The target was the mRNA interferase YafO: MTIEISINEDTRKDFIDDIFLRHPELEKSIIQDFYRYKVTGELPSYFGTDVAYTEPHAAIKAGLMHIHLKFPPDCFPENLPQSDRKCKMGDPEKDACLVYVQGELYENKYSILGILNPDAHAMARDKNIMSYLSRMAQKFRDEN

The starting binder was an antibody Fv, its heavy chain (HC) and light chain (LC) each numbered sequentially: VH: QVQLQESGPGLVKPSQTLSLTCSFSGFSVIQSYYADGWIRQPSGKGLEWLAYILMSGYKVYNPSLKSRLTISKDTSKNQVSLKITSVTAADTAVYFCARETPIPLKYWGQGTLVTVSS VL: DIQMTQSTSSLSASVGDRVTITCRASQRIDYSLAWYQQKPGKAVKLLIYYAKQLLSGVPSRFSGSGSGTDYTLTISSLQQEDFATYFCQQNKGYLYTFGQGTKLEIK

Predicted starting complex, target first:
Amino acid sequence: MTIEISINEDTRKDFIDDIFLRHPELEKSIIQDFYRYKVTGELPSYFGTDVAYTEPHAAIKAGLMHIHLKFPPDCFPENLPQSDRKCKMGDPEKDACLVYVQGELYENKYSILGILNPDAHAMARDKNIMSYLSRMAQKFRDEN
Amino acid sequence: QVQLQESGPGLVKPSQTLSLTCSFSGFSVIQSYYADGWIRQPSGKGLEWLAYILMSGYKVYNPSLKSRLTISKDTSKNQVSLKITSVTAADTAVYFCARETPIPLKYWGQGTLVTVSS
Amino acid sequence: DIQMTQSTSSLSASVGDRVTITCRASQRIDYSLAWYQQKPGKAVKLLIYYAKQLLSGVPSRFSGSGSGTDYTLTISSLQQEDFATYFCQQNKGYLYTFGQGTKLEIK
């Protein structure tokens, strides 16, 4: 199965570029590892639970998804099930996630919208952040 | 239709700087992720990765050679260049450029031989 | 650095044979492995990526397997055009490394 992955042009400045400056290894690894994960199902050691956002309503409507992350060389325990691989809310520097959306008409297309860190849980409660990410996710799905 | 073409000097004298250019053509759709890099192969030997440059312009070098390597890109010309300073006979090799997508090192050039000799 | 070892430097076989080529990583690479083919004087060709994924246009007689540190390339029925050198390469680390190569020669 061939998939297409893009870094979202609308969100990259605010939610991606700074993370890549701080963690340049992630620019390469996240895209290649996300590709491998979606094509093969094999879980990268630093990828955690992969779930839809359950709020706000706009995020649900847009199909906004997130994967909990550790920043390499940090990783989740190998024998921990994916559903249990969650970042701790009490440690902001280790609280990270990858935000993405899958295409509606073209299910082989994905848009990477952001890497949330530090304090990804707090960012997910920020109405302005989530409204913006949801709108850009909806734009992608309207076009794909 | 996709082509990567290396261009280099063929012969370089010891202690000089080796300069290589890779030209990219035939990419009909801009990939969402790619990185461009250089690999070399001395005669009868294996492959040695040298450097790559990410879409962002971030550069990664083989640590054993880092002090002598400079990679750069010119997006207006669809070109990526590599310089190796202070060359010796050990730098004699076929030099390949390559492009990776989410699929690692998917596209390779044909290679160009560079000989370092007095 | 993650070191890649191909313990067999050359292998002789006949057309129609089933051939396996092995590659070992110095640490777990979690399927982040590719296989390449190189013929003398020719460009390097990607065959298999992420250990098991066959690149579009590569004949189905090529397959990849393995996990953790140990990986194999298999050619199920060797053809005349398959005589070449085969390299493995890891892409888990920030720095790429290649195996030394296994030359497949006609018997």

All structures and outcomes described here were predicted by a structural model and, however plausible, were not verified by experiment.

The first trial made the edit HC Pro102→Val in CDR-H3, where the proline had rested against Ile31 and Tyr35 on a target helix. The modelled interface improved, and the variant became the working design. Valine kept the contact with target Tyr35 but gave up the one with Ile31, so added packing did not explain the gain. Release from the proline ring may have allowed the loop a more comfortable backbone conformation.

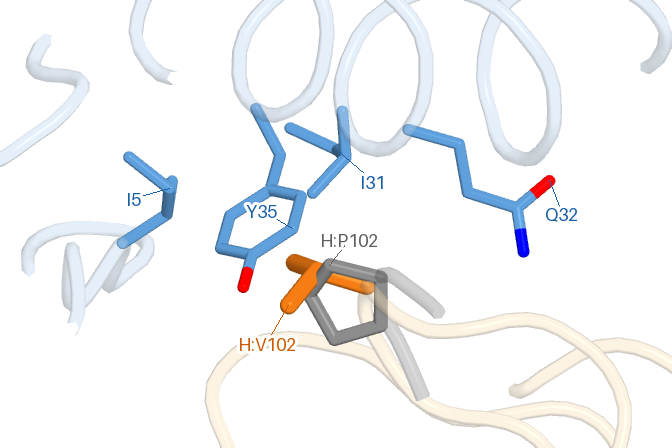
HC Pro102→Val beside target Ile5, Ile31, Gln32 and Tyr35, with the old side chain in gray, the new one in orange and the target's residues in blue. These views use one predicted model apiece and draw its polar contacts as dashes; the discussion ignores those that don't recur across predictions.

Trial 2 introduced HC Met55→Trp in CDR-H2, replacing a residue that only grazed target Glu27. The edit was predicted to be strongly deleterious and was not kept. The binder could no longer be placed reliably on the target, leaving no contacts to interpret. Possibly the rigid indole did not fit a space that had accommodated a slender, flexible methionine.

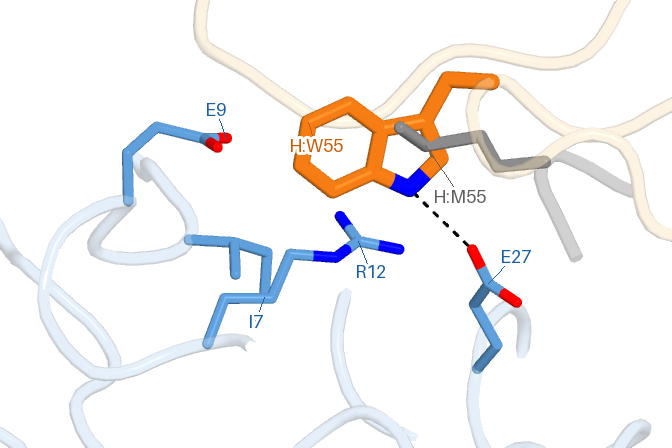
HC Met55→Trp with target Ile7, Glu9, Arg12 and Glu27.

In trial 3, LC Gln53→Met changed a CDR-L2 residue that lay against target Val39 and Thr40. The prediction was neutral, and glutamine stayed. Methionine covered the same residues, while HC Ile103 lost its packing on target Tyr35 and LC Ser32 its hydrogen bond to target Arg36. Any benefit from a more hydrophobic side chain may have been offset by those losses.

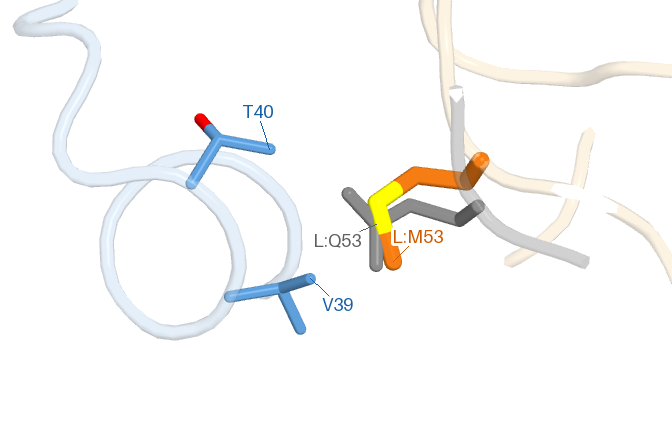
LC Gln53→Met next to target Val39 and Thr40.

Trial 4 tested HC Tyr58→Trp in CDR-H2, where the tyrosine ring met target Pro24. The variant was neither superior nor inferior by the score and was set aside. Tryptophan reached target Glu25 as well as Pro24, and LC Tyr94 gained contact with target Lys28. Either aromatic ring apparently served to cover the proline, with little return on the extra surface.

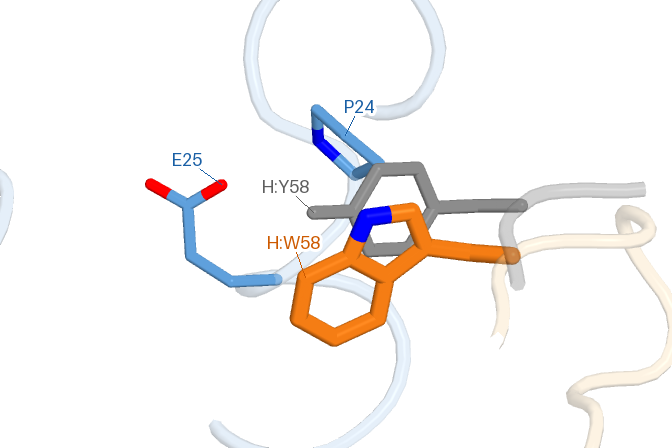
HC Tyr58→Trp alongside target Pro24 and Glu25.

Trial 5 made HC Met55→Asp, again replacing the methionine at the fringe of target Glu27. This edit was predicted to diminish binding and was dropped. Aspartate found no lasting partner, and packing was lost between HC Ser32 and target Ser6, HC Tyr33 and target Gln32, and LC Tyr96 and target Lys28. A carboxylate near Glu27 probably brought repulsion. Taken with the tryptophan result, this suggested a site suited to an uncharged side chain of moderate bulk.

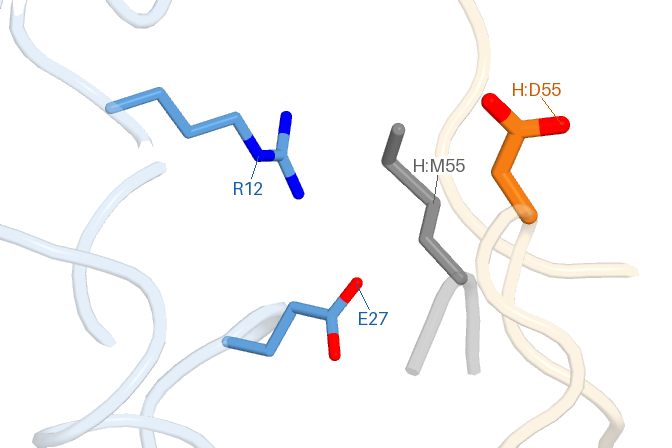
HC Met55→Asp with target Arg12 and Glu27.

Trial 6 combined HC Gln31→Tyr in CDR-H1 with HC Ile103→Trp in CDR-H3. The glutamine had made no persistent contact, whereas the isoleucine had leaned on target Tyr35. The modelled interface deteriorated sharply, and neither edit was retained. No dependable binding arrangement emerged. Crowding by the larger rings was a plausible cause, but the effect could not be assigned to either edit alone.

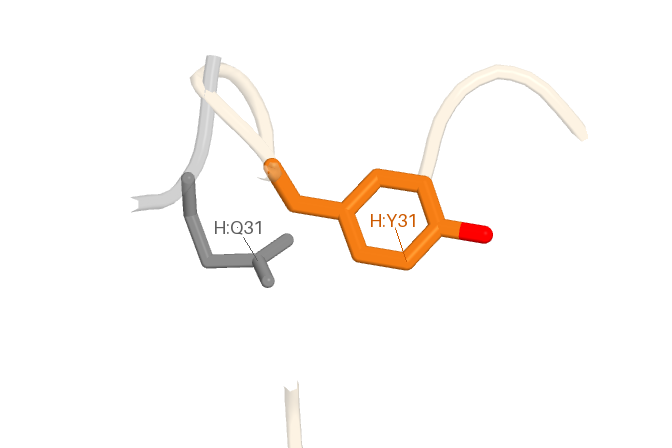
HC Gln31→Tyr, with no target residue near enough to be drawn.

In trial 7, the framework edit LC Tyr49→Leu removed a side chain that was hydrogen-bonded to target Tyr35. It was expected neither to help nor to hurt, and the working design kept its tyrosine. Leucine scarcely reached Tyr35, and HC Tyr33 lost contact with target Gln32. However, HC Val102, HC Pro104 and LC Tyr50 gained packing on target Ile31, Gln32 and Thr40, respectively. These adjustments may have compensated for the missing bond.

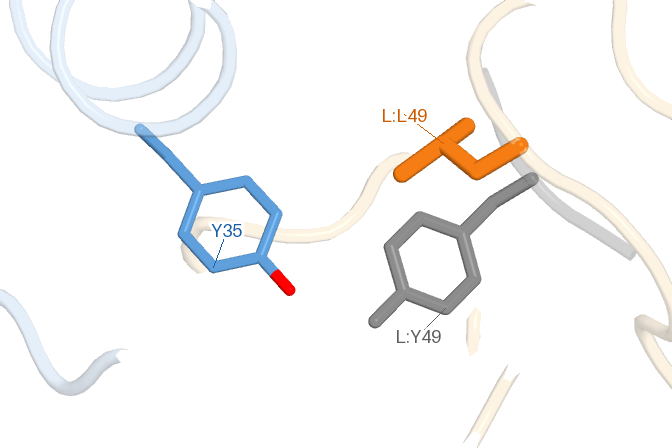
LC Tyr49→Leu near target Tyr35.

Trial 8 examined HC Val102→Met, lengthening a side chain that touched target Tyr35. Predicted binding was essentially unchanged, so valine remained. Methionine spread across target Ile5, Ile31 and Tyr35. The cost of ordering a flexible chain may have cancelled the benefit of this wider hydrophobic contact. As in the first trial, touching more of the target from this position brought no advantage in itself.

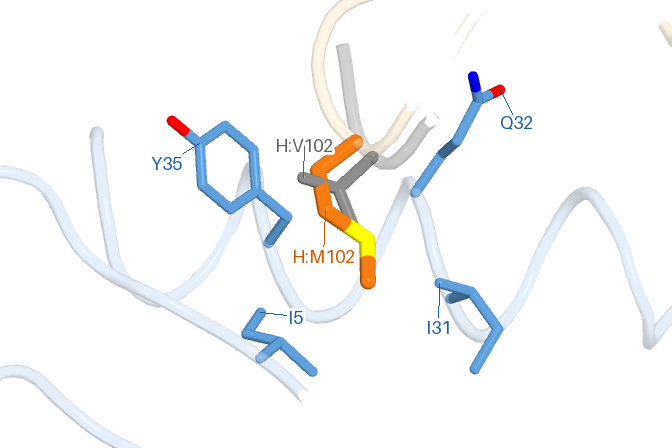
HC Val102→Met among target Ile5, Ile31, Gln32 and Tyr35.

Trial 9 paired HC Val102→Pro with HC Pro104→Gly in CDR-H3. The valine had packed against target Tyr35, and the proline had brushed target Gln32. The variant was far inferior by the score and was discarded. Its position on the target was uncertain. Because the starting design had held a defined interface with proline at HC 102, suspicion fell on the glycine, which may have made the loop too mobile.

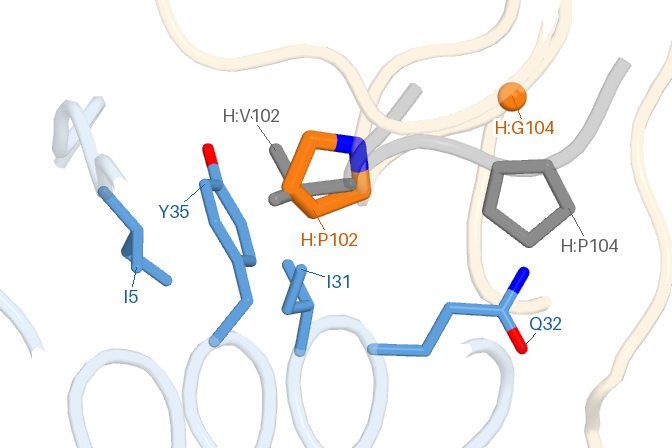
HC Val102→Pro and HC Pro104→Gly with target Ile5, Ile31, Gln32 and Tyr35.

In trial 10, HC Tyr33→Arg replaced a CDR-H1 ring that lay across target Glu27, Lys28, Ile31 and Gln32. The edit was expected to hurt badly and was not carried forward. Arginine made no stable contact with the target, and HC Ser32 lost its packing on target Ser6, although HC Tyr34 picked up Ile31 on the target helix. This surface probably favored a flat ring, and a positive charge close to target Lys28 may have added to the penalty.

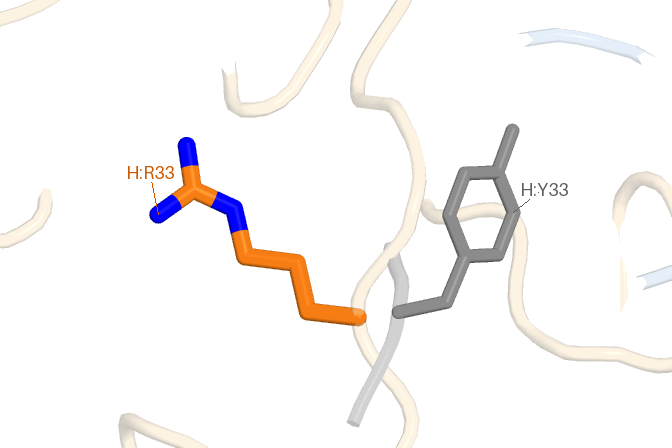
HC Tyr33→Arg, with the earlier binder superimposed on the new pose and no target residue close enough to be drawn.

Trial 11 brought together HC Val102→Tyr and, in CDR-L1, LC Ser32→Asp. The valine had contacted target Tyr35, and the serine had hydrogen-bonded to target Arg36. The pair was predicted to be deleterious, leaving the working design as it was. The new tyrosine packed against target Glu4, Ile5 and Tyr35, and the aspartate formed a salt bridge with Arg36, while HC Tyr33 lost touch with target Gln32. Accommodating the ring or desolvating the carboxylate may have cost more than the new contacts returned, but the trial did not separate these possibilities.

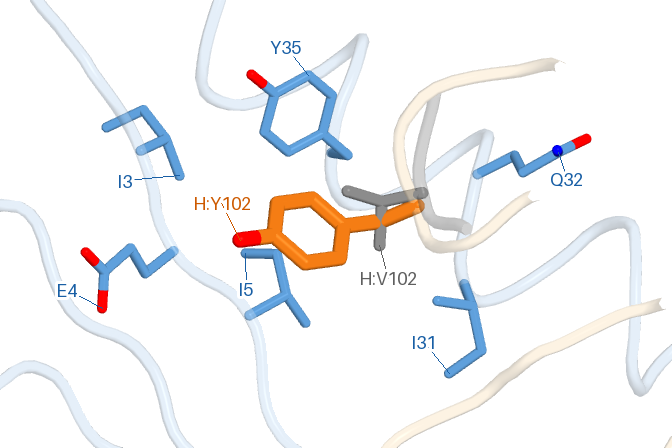
HC Val102→Tyr with target Ile3, Glu4, Ile5, Ile31, Gln32 and Tyr35.

Trial 12 made LC Tyr96→Trp in CDR-L3, where the tyrosine both packed against target Lys28 and hydrogen-bonded to it. The modelled interface improved greatly, and the edit joined HC Val102 in the working design. Tryptophan itself only skimmed Lys28, but LC Asn91 now formed hydrogen bonds to target Lys28 and Gln32. The benefit therefore seemed indirect: the indole may have reshaped its surroundings so that the asparagine could engage both polar residues on the helix.

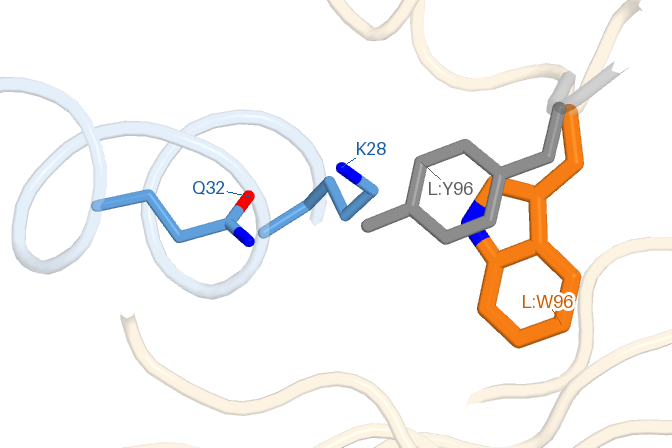
LC Tyr96→Trp near target Lys28 and Gln32.

Trial 13 applied HC Val102→Pro and HC Pro104→Gly to this new background, in which the valine still met target Tyr35 and the proline lightly touched target Gln32. The combination was predicted to diminish binding severely and was again left out. Once more no reliable placement was found, suggesting that the altered light chain could not make up for a disturbed CDR-H3.

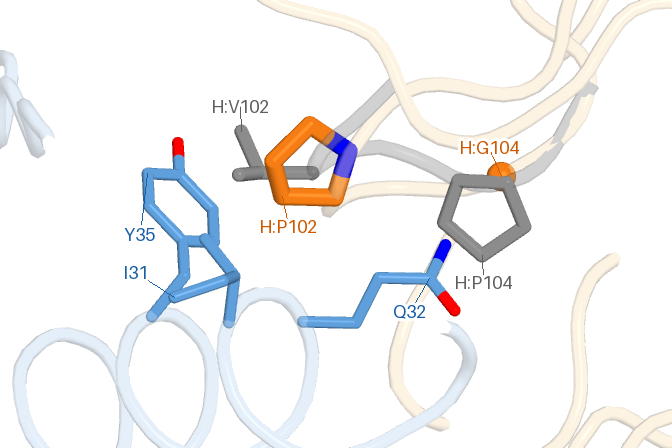
HC Val102→Pro and HC Pro104→Gly, with the variant superimposed on the earlier design's pose beside target Ile31, Gln32 and Tyr35.

Trial 14 tested HC Val102→Pro alone, replacing the valine that sat against target Tyr35. The variant was inferior by the score, and valine was retained. Proline contacted both Ile31 and Tyr35 of the target, as it had at the start, again pointing to backbone restriction rather than lost packing. The milder outcome compared with trial 13 implied that HC Pro104→Gly carried a further cost, at least with proline at HC 102.

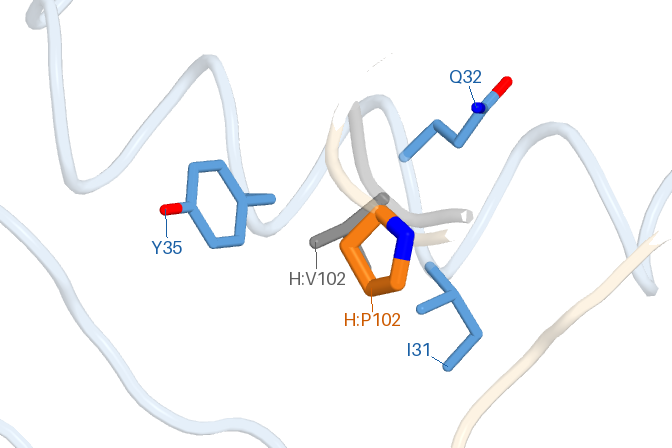
HC Val102→Pro beside target Ile31, Gln32 and Tyr35.

In trial 15, HC Ile103→Trp was accompanied by LC Tyr31→Arg in CDR-L1. The isoleucine had rested on target Tyr35, and the tyrosine on Glu42 in a target loop. Together the edits were expected to hurt considerably, and neither was adopted. Arginine formed a salt bridge with Glu42, but tryptophan made only glancing contact with target Gln32 and Tyr35. HC Tyr52 also parted from target Lys28, and LC Gln53 from target Val39. Both variants with tryptophan at HC 103 had fared poorly, hinting at excess bulk, although that edit was never tested alone.

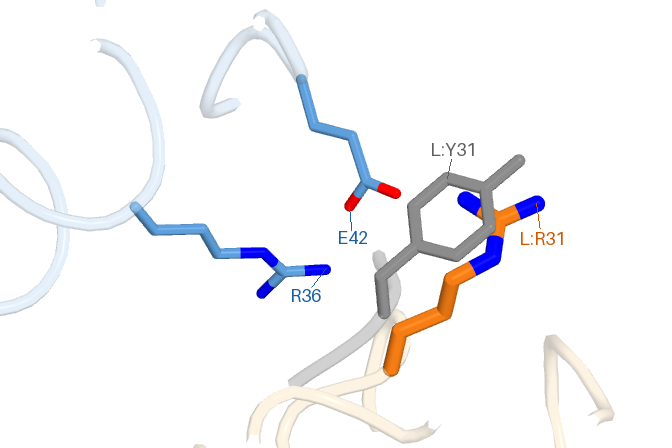
LC Tyr31→Arg with target Arg36 and Glu42.

Trial 16 changed adjacent CDR-H1 residues through HC Ser32→Ala and HC Tyr33→His. The serine had hydrogen-bonded to the backbone of target Ile5 and touched Ser6 on the same strand, while the tyrosine had covered target Glu27, Lys28, Ile31 and Gln32. The pair was predicted to boost binding, and both edits entered the working design. Alanine packed against Ile5 and Ser6. Histidine stayed on Lys28, Ile31 and Gln32 and hydrogen-bonded to the backbone of Glu27, and the backbone of HC Gln31 gained a hydrogen bond to target Arg12. Unlike arginine, histidine preserved a flat ring, and the smaller side chains may have let the loop settle more closely. Their separate contributions remained unresolved.

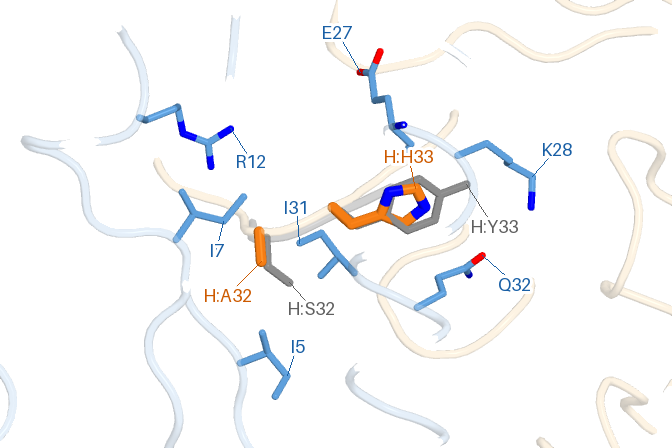
HC Ser32→Ala and HC Tyr33→His with target Ile5, Ile7, Arg12, Glu27, Lys28, Ile31 and Gln32.

Trial 17 introduced HC Leu54→His in CDR-H2, where leucine lay against target Glu27 and Lys28. The modelled interface deteriorated markedly, and leucine was kept. Histidine held only the Glu27 contact. The hydrogen bonds from HC Gln31 to target Arg12 and from HC His33 to target Glu27 disappeared, as did the packing of HC Ile30 on target Glu9. A salt bridge gained between LC Arg28 and target Glu78 did not compensate. Leucine probably suited the aliphatic stems of the two charged target residues and helped to keep CDR-H1 seated.

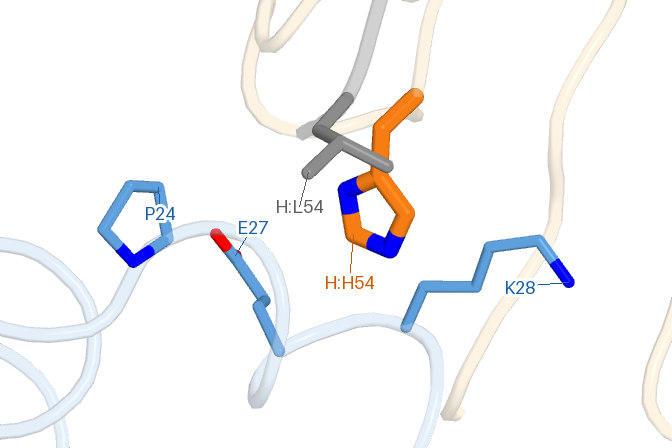
HC Leu54→His beside target Pro24, Glu27 and Lys28.

The best design of the series was that of trial 16, carrying HC Ser32→Ala, HC Tyr33→His, HC Pro102→Val and LC Tyr96→Trp. It was far superior to the start by the score, and its interface was predicted with confidence.

Its sequence was: VH: QVQLQESGPGLVKPSQTLSLTCSFSGFSVIQAHYADGWIRQPSGKGLEWLAYILMSGYKVYNPSLKSRLTISKDTSKNQVSLKITSVTAADTAVYFCARETVIPLKYWGQGTLVTVSS VL: DIQMTQSTSSLSASVGDRVTITCRASQRIDYSLAWYQQKPGKAVKLLIYYAKQLLSGVPSRFSGSGSGTDYTLTISSLQQEDFATYFCQQNKGYLWTFGQGTKLEIK

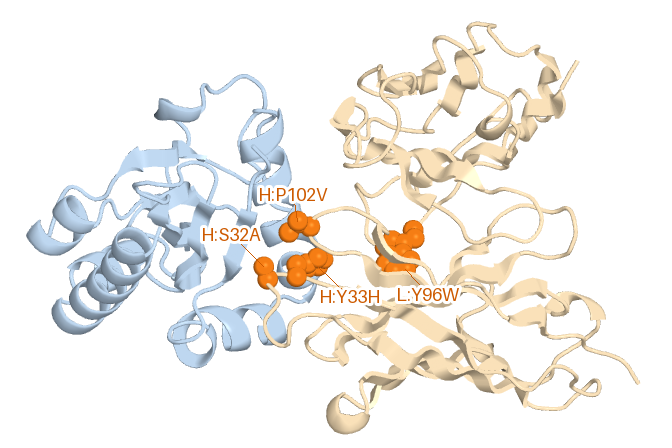
The whole final complex, with the target in pale blue, the binder in pale orange and the side chains that differ from the start as orange spheres.

Overall, the predictions favored a binder that followed the helical surface of YafO from Pro24 to Val39, combining compact packing with well-placed polar partners. Target Glu27 took hydrogen bonds from HC His33, Met55 and Ser56, while target Lys28 and Gln32 were held by HC Glu100 and LC Asn91, the latter when LC 96 was tryptophan. Around these, the preferred residues were a ring at HC 33, best as histidine alongside alanine at HC 32, leucine at HC 54 and methionine at HC 55. Target Tyr35 was well served by aliphatic side chains, valine or methionine at HC 102 and isoleucine at HC 103, with proline retained at HC 104. The edges were more tolerant, accepting either aromatic tried at HC 58, leucine at LC 49 and methionine at LC 53.

The predictions disfavored arginine at HC 33, histidine at HC 54, a bulky or acidic residue at HC 55 and proline at HC 102, as well as combinations containing tryptophan at HC 103 or glycine at HC 104. Variants that gained a peripheral salt bridge while losing contacts on the central helix were consistently predicted to bind less well.